# Mutations in an antibody Fv against a muconolactone isomerase domain-containing protein

An arginine on a target helix stands out at this site: in the starting model, it forms salt bridges with both antibody chains. The target is a muconolactone isomerase domain-containing protein from a Sphingobacteriaceae bacterium. All structures and binding effects here are computed, not measured.

Target sequence: MKDVFMIHFTLPEHFNSEMWDVIPAQRVVVNELLEKRVILNYSLDMDRRNLWGFMEGKDMAEINSIIRSFPIMKFVTVRIHELAFYDTAPVGLPELILN

Starting Fv: VH: EVKLEESGGGLVQPGGSMKLSCAASGFTFEDFSMDWVRQSPEKGLEWVAEILGINQENAIHYAESVKGRFTVSRDDSKSSVYLQMNSLRAEDTGIYYCSGLTFSYWGQGTLVTVSA VL: QVVLTQSPGIMSASPGEKVTITCSASSSVYFMYWFQQKPGTSPKLWIYSTSNLASGVPARFRGSGSGTSYSLTISRMEAEDAATYYCQQLDSDPITFGGGTKLEIK

Backbone model:
């Protein structure tokens, strides 16, 4: 049985060159996990201070194992919250445009 | 300028105990996990234990081969992590490294020799 | 536990030769990590998240793979690349390393 976890990454106010250097690698890691539906969604606020991810996992230990592979981990702090429920708006199918 | 320095290794008899220390500097220590990894000629690199940062409630994990015999702990006020090793066996012989920031930095290691 | 099997255990390469070291996982993992170690020194993170070079690693190194099959490639061997290379997975506990590949210069 898999639960959903909300992960809050607090980003530094100013990115140093090392932080900037890992951003492409972070994008690749996140895209892989999005494709596998391990990450359900991923968002960043406009000030680039707060990064949120919602992830499926069986427990806190699994979530910690996955996020320790994120390239940004040495530059951010993280808090993880196990969710009592996770509801999203229904995803609509693309309308058929063929006539 | 991240630095990690292990200490406390030496010679110990089977069944004995030893405590290793790792002093860290150059990063906000309490926010990050710390790991112990050992190395021997027979087994190569072998992960031993980890202790997570404060935001993960300092959760602890051990390799099966050391569970029940080894205890990892940290003292964030001293930027230090420790490995208490009890009931030592010959197969525990090796160089013990501490590692931080997801294995990005390693100390120079401290040798533990378990021999009659 | 995810068992990582490296191949070959030992190999030699001449300067300029292409080198490939493989790491096979007993079950699928998301990412592979690689470490370089020279005698008398501690391991150094070399490649993280399968394909990203750690800081200061020469561009001749490349990491690749997915699922259960991963590799580290050196496009042109140099003398300084002689070392032992270890793969590692972090996806699941316990964290595990491969047995190492000792790369020697001819």
């Amino acid at each position: 049985m898999k639960d959903v976890f909300m992960i809050h990454f607090t980003l530094p106010e100013h990115f140093n060159s090392e932080m900037w250097d890992v951003i492409p690698a972070q994008r690749v890691v996140v895209n892989e996990l999005l494709e596998k539906r391990v990450i359900l969604n991923y968002s960043l606020d406009m000030d680039r201070r707060n990064l949120w991810g919602f992830m499926e996992g069986k427990d806190m230990a699994e979530i910690n194992s996955i996020i320790r592979s994120f390239p940004i981990m040495k530059f951010v702090t993280v808090r993880i919250h196990e969710l009592a429920f996770y509801d999203t708006a229904p995803v609509g199918l693309p309308e058929l445009i063929l006539n | 300028e991240v630095k990690l320095e292990e200490s406390g290794g030496g010679l110990v008899q089977p069944g004995g105990s030893m405590k290793l220390s790792c002093a860290a500097s150059g990063f906000t220590f309490e926010d990050f996990s710390m790991d112990w990894v050992r190395q021997s000629p027979e087994k190569g690199l072998e992960w031993v234990a980890e202790i997570l940062g404060i935001n993960q409630e300092n959760a602890i994990h051990y390799a099966e081969s050391v569970k029940g015999r080894f205890t990892v702990s940290r003292d964030d006020s001293k930027s230090s992590v420790y490995l208490q090793m009890n009931s030592l066996r010959a197969e525990d012989t090796g160089i013990y490294y501490c590692s931080g920031l997801t294995f990005s930095y390693w100390g120079q290691g401290t040798l533990v020799t378990v021999s009659a | 536990q995810v068992v990582l099997t490296q191949s070959p255990g030992i190999m030699s390469a001449s300067p300029g030769e292409k080198v490939t070291i493989t790491c096979s996982a007993s079950s699928s993992v998301y990412f592979m990590y690689w470490f370089q170690q020279k005698p008398g020194t501690s391991p150094k993170l070399w490649i993280y998240s399968t394909s990203n070079l750690a800081s200061g690693v020469p561009a001749r190194f490349r990491g690749s793979g997915s699922g259960t099959s991963y590799s580290l490639t050196i496009s042109r061997m140099e003398a300084e690349d002689a070392a032992t290379y270890y793969c590692q997975q972090l996806d699941s506990d316990p964290i595990t390393f491969g047995g190492g590949t000792k790369l020697e210069i001819k």

HC and LC mark the antibody's heavy and light chains; unprefixed residues belong to the target. Numbering is sequential along each chain. Each variant is built on the template, the best design so far.

## HC Phe32Arg

The modeled complex suggests that HC Phe32Arg leaves binding about unchanged. In CDR-H1, packing against Lys74 gives way to hydrogen bonds with the backbone of Met73, Lys74 and Val76. Lost contacts elsewhere, on Arg68 and Leu33, may offset these bonds. The starting design remains the template.

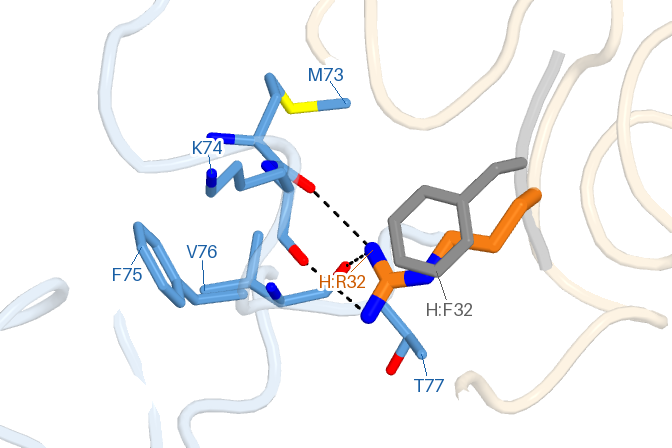
HC Phe32Arg beside Met73 to Thr77, with the old side chain gray, the new one orange and target residues blue. Only one of the repeated predictions is pictured each time, with dashes for its possible hydrogen bonds; a bond that most other predictions lack is treated as absent in the text.

## HC Leu101Glu + LC Tyr33Thr

Against HC Leu101Glu + LC Tyr33Thr, the predicted advantage goes to the template. There, HC Leu101 in CDR-H3 rests on Lys74, and LC Tyr33 in CDR-L1 hydrogen-bonds to the Ser69 backbone. Threonine may be too short to keep that bond, but the variant cannot be placed reliably and neither mutation is isolated.

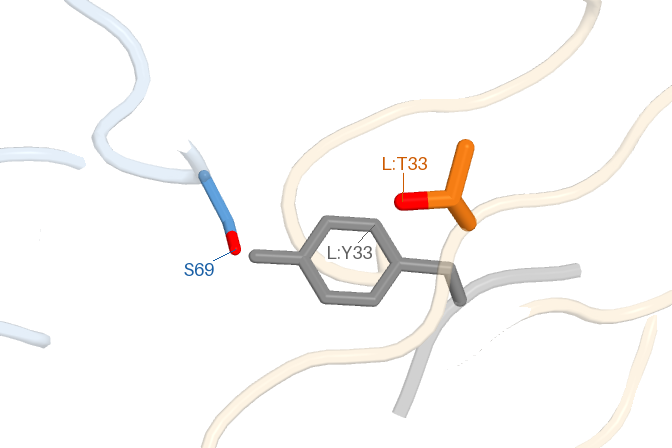
LC Tyr33Thr beside Ser69.

## LC Tyr33Leu + LC Asp91Pro

In predicted binding, LC Tyr33Leu + LC Asp91Pro is a large step backward. Leucine lacks the hydroxyl for bonding to Ser69. LC Asp91 only grazes Ser65, although proline could distort CDR-L3. With the binding mode uncertain, either mutation might be responsible.

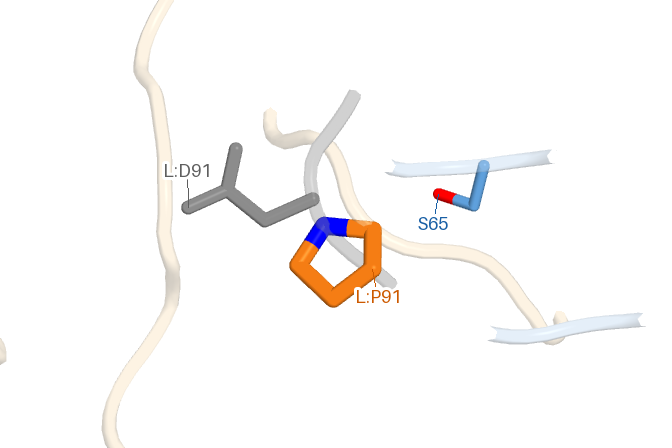
LC Asp91Pro near Ser65.

## LC Asn52Asp

Computed affinity after LC Asn52Asp stands far below the template's. This CDR-L2 asparagine lies against Ala25. Aspartate is similar in size, suggesting that negative charge is poorly tolerated beside this nonpolar residue, though no dependable structure confirms it.

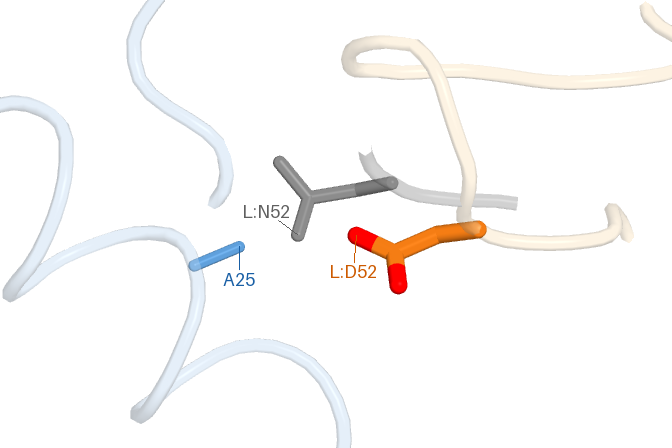
LC Asn52Asp next to Ala25.

## LC Tyr30Trp

The model suggests that LC Tyr30Trp loosens binding. The CDR-L1 tyrosine covers Leu33, Lys36 and Val38, whereas tryptophan keeps only the first two. The larger ring probably fits this helix end less well.

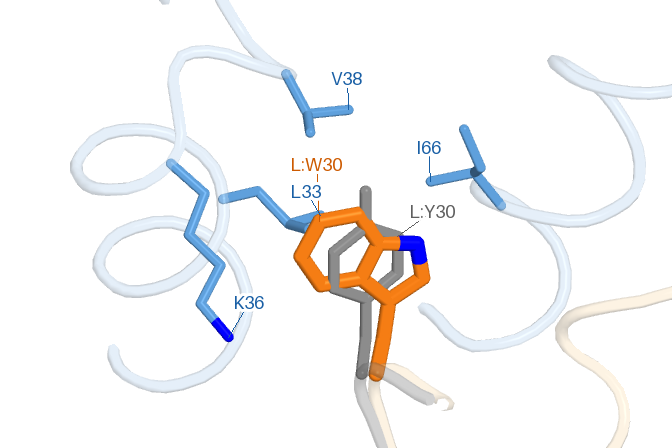
LC Tyr30Trp with Leu33, Lys36, Val38 and Ile66.

## HC Ser104Ala + LC Ser49Met

Compared with HC Ser104Ala + LC Ser49Met, the template holds a large predicted advantage. HC Ser104 in CDR-H3 scarcely reaches Lys74, while LC Ser49 in CDR-L2 hydrogen-bonds to the Ser69 backbone. Methionine would remove that bond and add bulk, but the variant's placement is unresolved and alanine may also contribute.

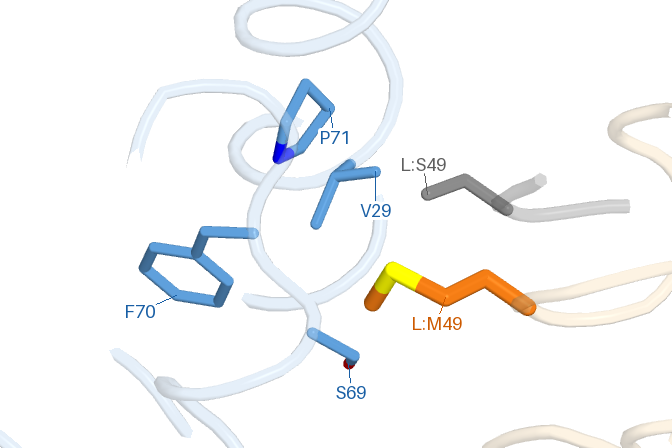
LC Ser49Met among Val29, Ser69, Phe70 and Pro71.

## LC Tyr48Asn

LC Tyr48Asn is a step backward in modeled binding. This framework tyrosine lies across Ala25 and Pro71, a nonpolar surface that a small amide would probably cover poorly. The variant yields no reliable complex.

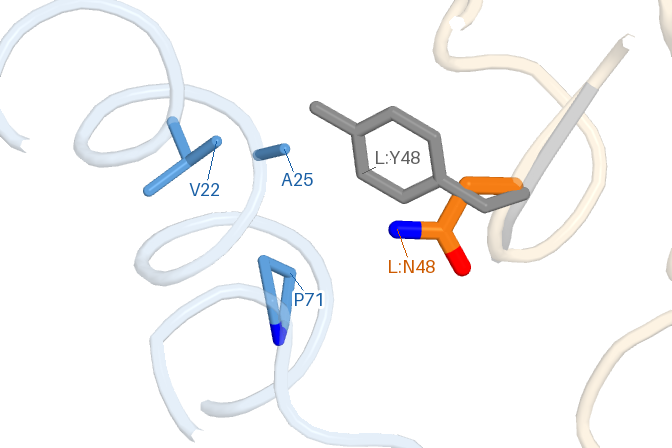
LC Tyr48Asn, laid onto the template's pose, with Val22, Ala25 and Pro71.

## HC Phe32Arg + HC Asn55Gly

Predicted affinity after HC Phe32Arg + HC Asn55Gly stands above the template's. In CDR-H2, HC Asn55's contacts with Arg79 give way to a backbone-to-backbone hydrogen bond between HC Gly55 and Ile80. The antibody shifts, and HC Gln56 trades its bond to the Val78 backbone for one to Asn64. HC Arg32 bonds to the Lys74 backbone and touches Thr77.

Because the arginine alone ties, the glycine appears necessary for the gain, perhaps by letting the loop settle differently against the target strand. The two may also cooperate. Both enter the template.

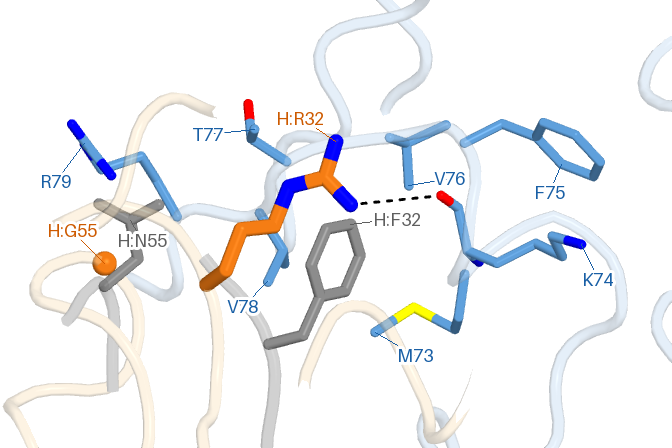
HC Phe32Arg + HC Asn55Gly along Met73 to Arg79.

## HC Thr102Phe + LC Phe31Leu

Modeling suggests that HC Thr102Phe + LC Phe31Leu makes little difference to binding. In CDR-H3, phenylalanine adds Arg68 and Met73 to the threonine's Lys74 contact. In CDR-L1, leucine keeps the ring's current contacts with Ala25 and Pro71 but loses Val29. Gain and loss may cancel, and neither mutation is kept.

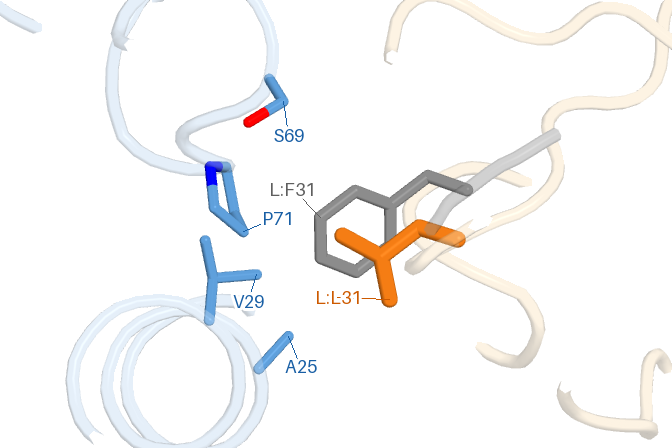
LC Phe31Leu with Ala25, Val29, Ser69 and Pro71.

## LC Asn52Phe

Between LC Asn52Phe and the template, the predicted advantage goes to the variant. A hydrogen bond to the Asp21 backbone is replaced by packing across Pro24, Ala25 and Val28, a nonpolar helix face that plausibly suits a broad ring. Elsewhere, HC Arg32 gains contacts from Met73 to Phe75, while HC Gly55 loses its Ile80 bond. This variant becomes the template.

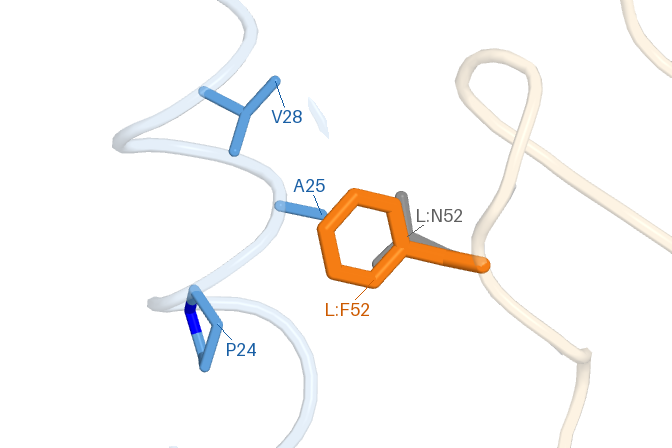
LC Asn52Phe with Pro24, Ala25 and Val28, the old binder laid onto the new pose.

## HC Arg32Trp + LC Leu90Thr

For computed binding, HC Arg32Trp + LC Leu90Thr is a large setback. Tryptophan makes no lasting contact, forfeiting the arginine's bonds to the Met73, Lys74 and Val76 backbone. In CDR-L3, LC Thr90 still touches Arg68, but its backbone no longer hydrogen-bonds to it. Either loss could matter.

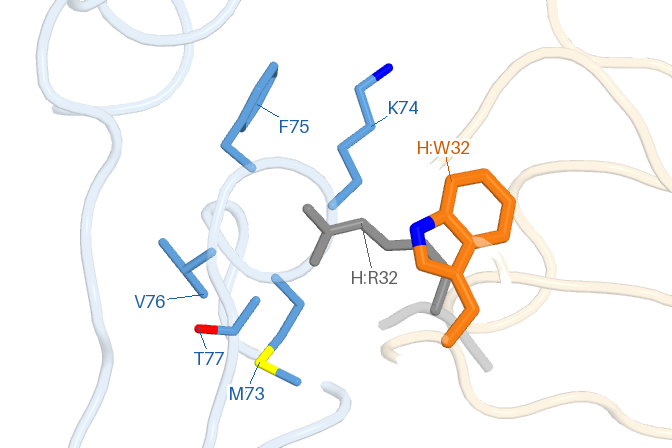
HC Arg32Trp beside Met73 to Thr77.

## LC Phe52Leu

Expected affinity after LC Phe52Leu falls below the template's. Leucine meets Asp21 and Val22 instead of Pro24, Ala25 and Val28. Hydrophobicity alone therefore seems insufficient, and the ring's shape and reach probably count.

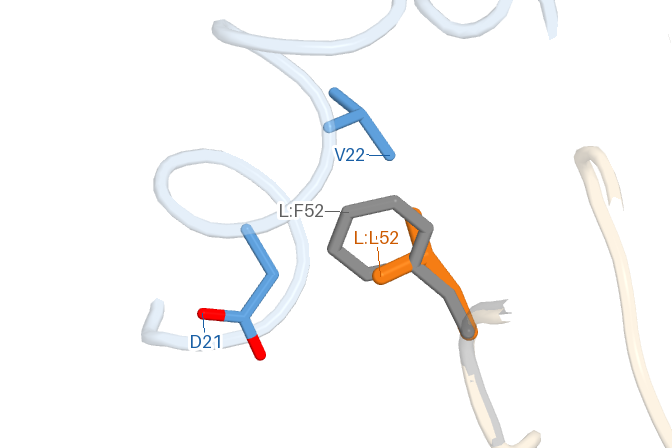
LC Phe52Leu with Asp21 and Val22, the old binder laid onto the new pose.

## HC Arg32Tyr + LC Phe31Tyr

The modeled complex suggests that HC Arg32Tyr + LC Phe31Tyr greatly loosens binding. HC Tyr32 touches Thr77 but makes none of the arginine's backbone bonds. LC Tyr31 keeps Val29, leaves Glu32 and Leu33 for Ser69 and Pro71, and bonds to the Ala25 backbone. This pair cannot show how the cost is divided.

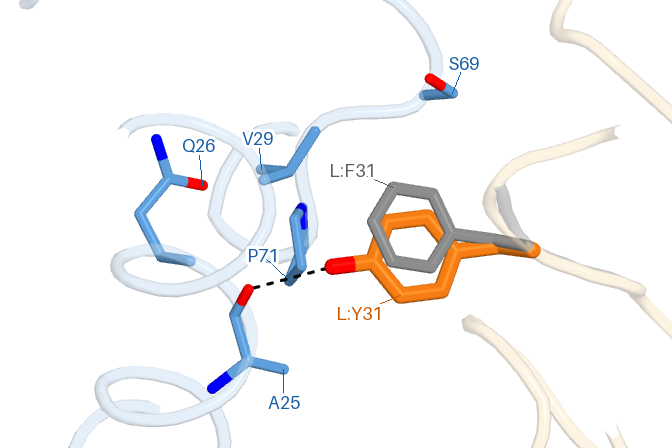
LC Phe31Tyr with Ala25, Val29, Ser69 and Pro71, the old binder laid onto the new pose.

## HC Gln56Asp

Against HC Gln56Asp, the template has a large computed advantage. The CDR-H2 glutamine hydrogen-bonds to Asn64 and rests against Val78, whereas aspartate only brushes Val78 and Ile80. It is probably too short, and its charge may be unwelcome beside these nonpolar residues.

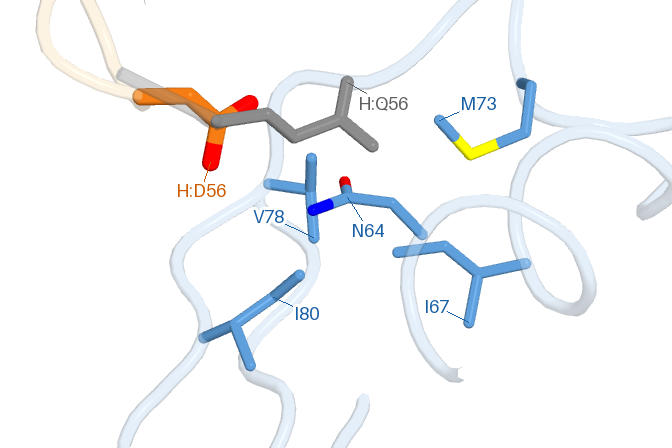
HC Gln56Asp among Asn64, Ile67, Met73, Val78 and Ile80.

## LC Phe52Leu + LC Asp93Asn

In predicted binding, LC Phe52Leu + LC Asp93Asn is a step backward. Leucine again leaves the ring's patch, touching only Val22. In CDR-L3, the aspartate's Arg68 salt bridge and Ser65 hydrogen bond reduce to a hydrogen bond with Arg68. Since the leucine alone also loses ground, the cost of removing the charge is unclear.

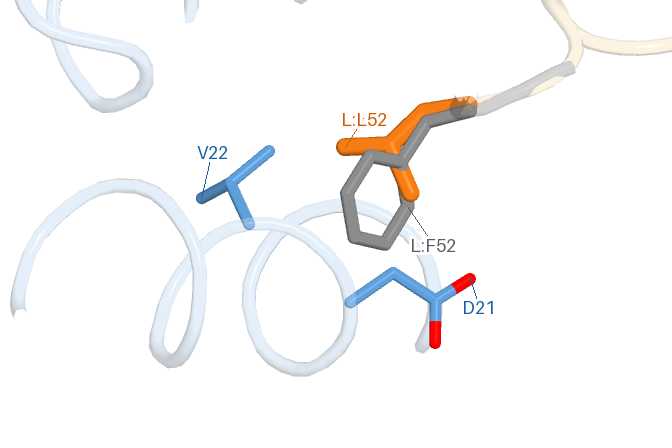
LC Phe52Leu near Asp21 and Val22, the old binder laid onto the new pose.

## LC Phe31Tyr

Modeled affinity after LC Phe31Tyr stands far below the template's. The ring abandons Val29, Glu32 and Leu33 for Ser69 and Pro71, and HC Arg32 also loses contacts. The added hydroxyl may not fit the original site. This mutation could by itself account for the earlier decline of HC Arg32Tyr + LC Phe31Tyr.

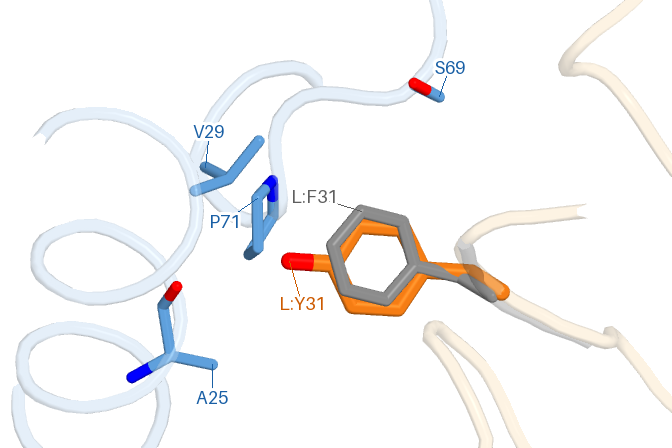
LC Phe31Tyr near Ala25, Val29, Ser69 and Pro71, the old binder laid onto the new pose.

## HC Phe32Arg + HC Asn55Gly + LC Asn52Phe

The best design carries these three mutations. It is predicted to bind far better than the starting Fv, with a confidently modeled interface.

Final Fv: VH: EVKLEESGGGLVQPGGSMKLSCAASGFTFEDRSMDWVRQSPEKGLEWVAEILGIGQENAIHYAESVKGRFTVSRDDSKSSVYLQMNSLRAEDTGIYYCSGLTFSYWGQGTLVTVSA VL: QVVLTQSPGIMSASPGEKVTITCSASSSVYFMYWFQQKPGTSPKLWIYSTSFLASGVPARFRGSGSGTSYSLTISRMEAEDAATYYCQQLDSDPITFGGGTKLEIK

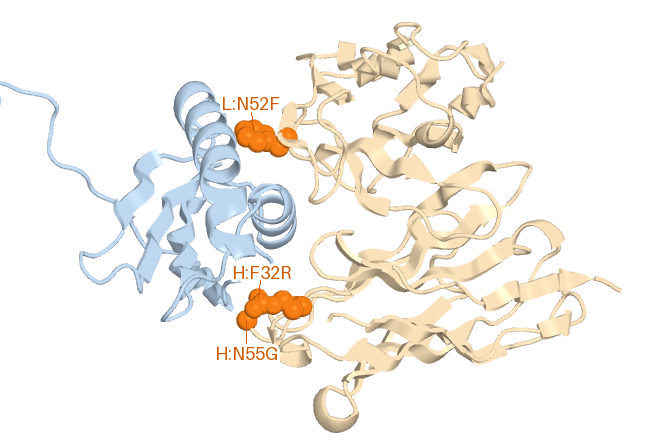
The final complex, with the target pale blue, the binder pale orange and side chains that differ from the start as orange spheres.

The predictions favor aromatic cover along the target helix: LC Phe52 on Pro24, Ala25 and Val28; LC Tyr48 between Ala25 and Pro71; LC Phe31 on Val29, Glu32 and Leu33; and LC Tyr30 on Leu33, Lys36 and Val38. Across the site, they favor a flexible HC Gly55, the long neutral amide of HC Gln56 reaching Asn64, and HC Arg32 bonding to the backbone around Lys74, although that arginine brings no gain alone. The Ile80 backbone bond seems dispensable, since the final model lacks it and several weaker variants regain it. Arg68 stays paired with the acidic HC Glu50 and LC Asp93, whose separate contributions are untested.

The models disfavor aspartate or leucine at LC 52, asparagine at LC 48, tyrosine at LC 31, tryptophan at LC 30 and aspartate at HC 56. Replacing LC Tyr33, LC Ser49 or LC Leu90 also looks risky, though that evidence comes only from paired mutations.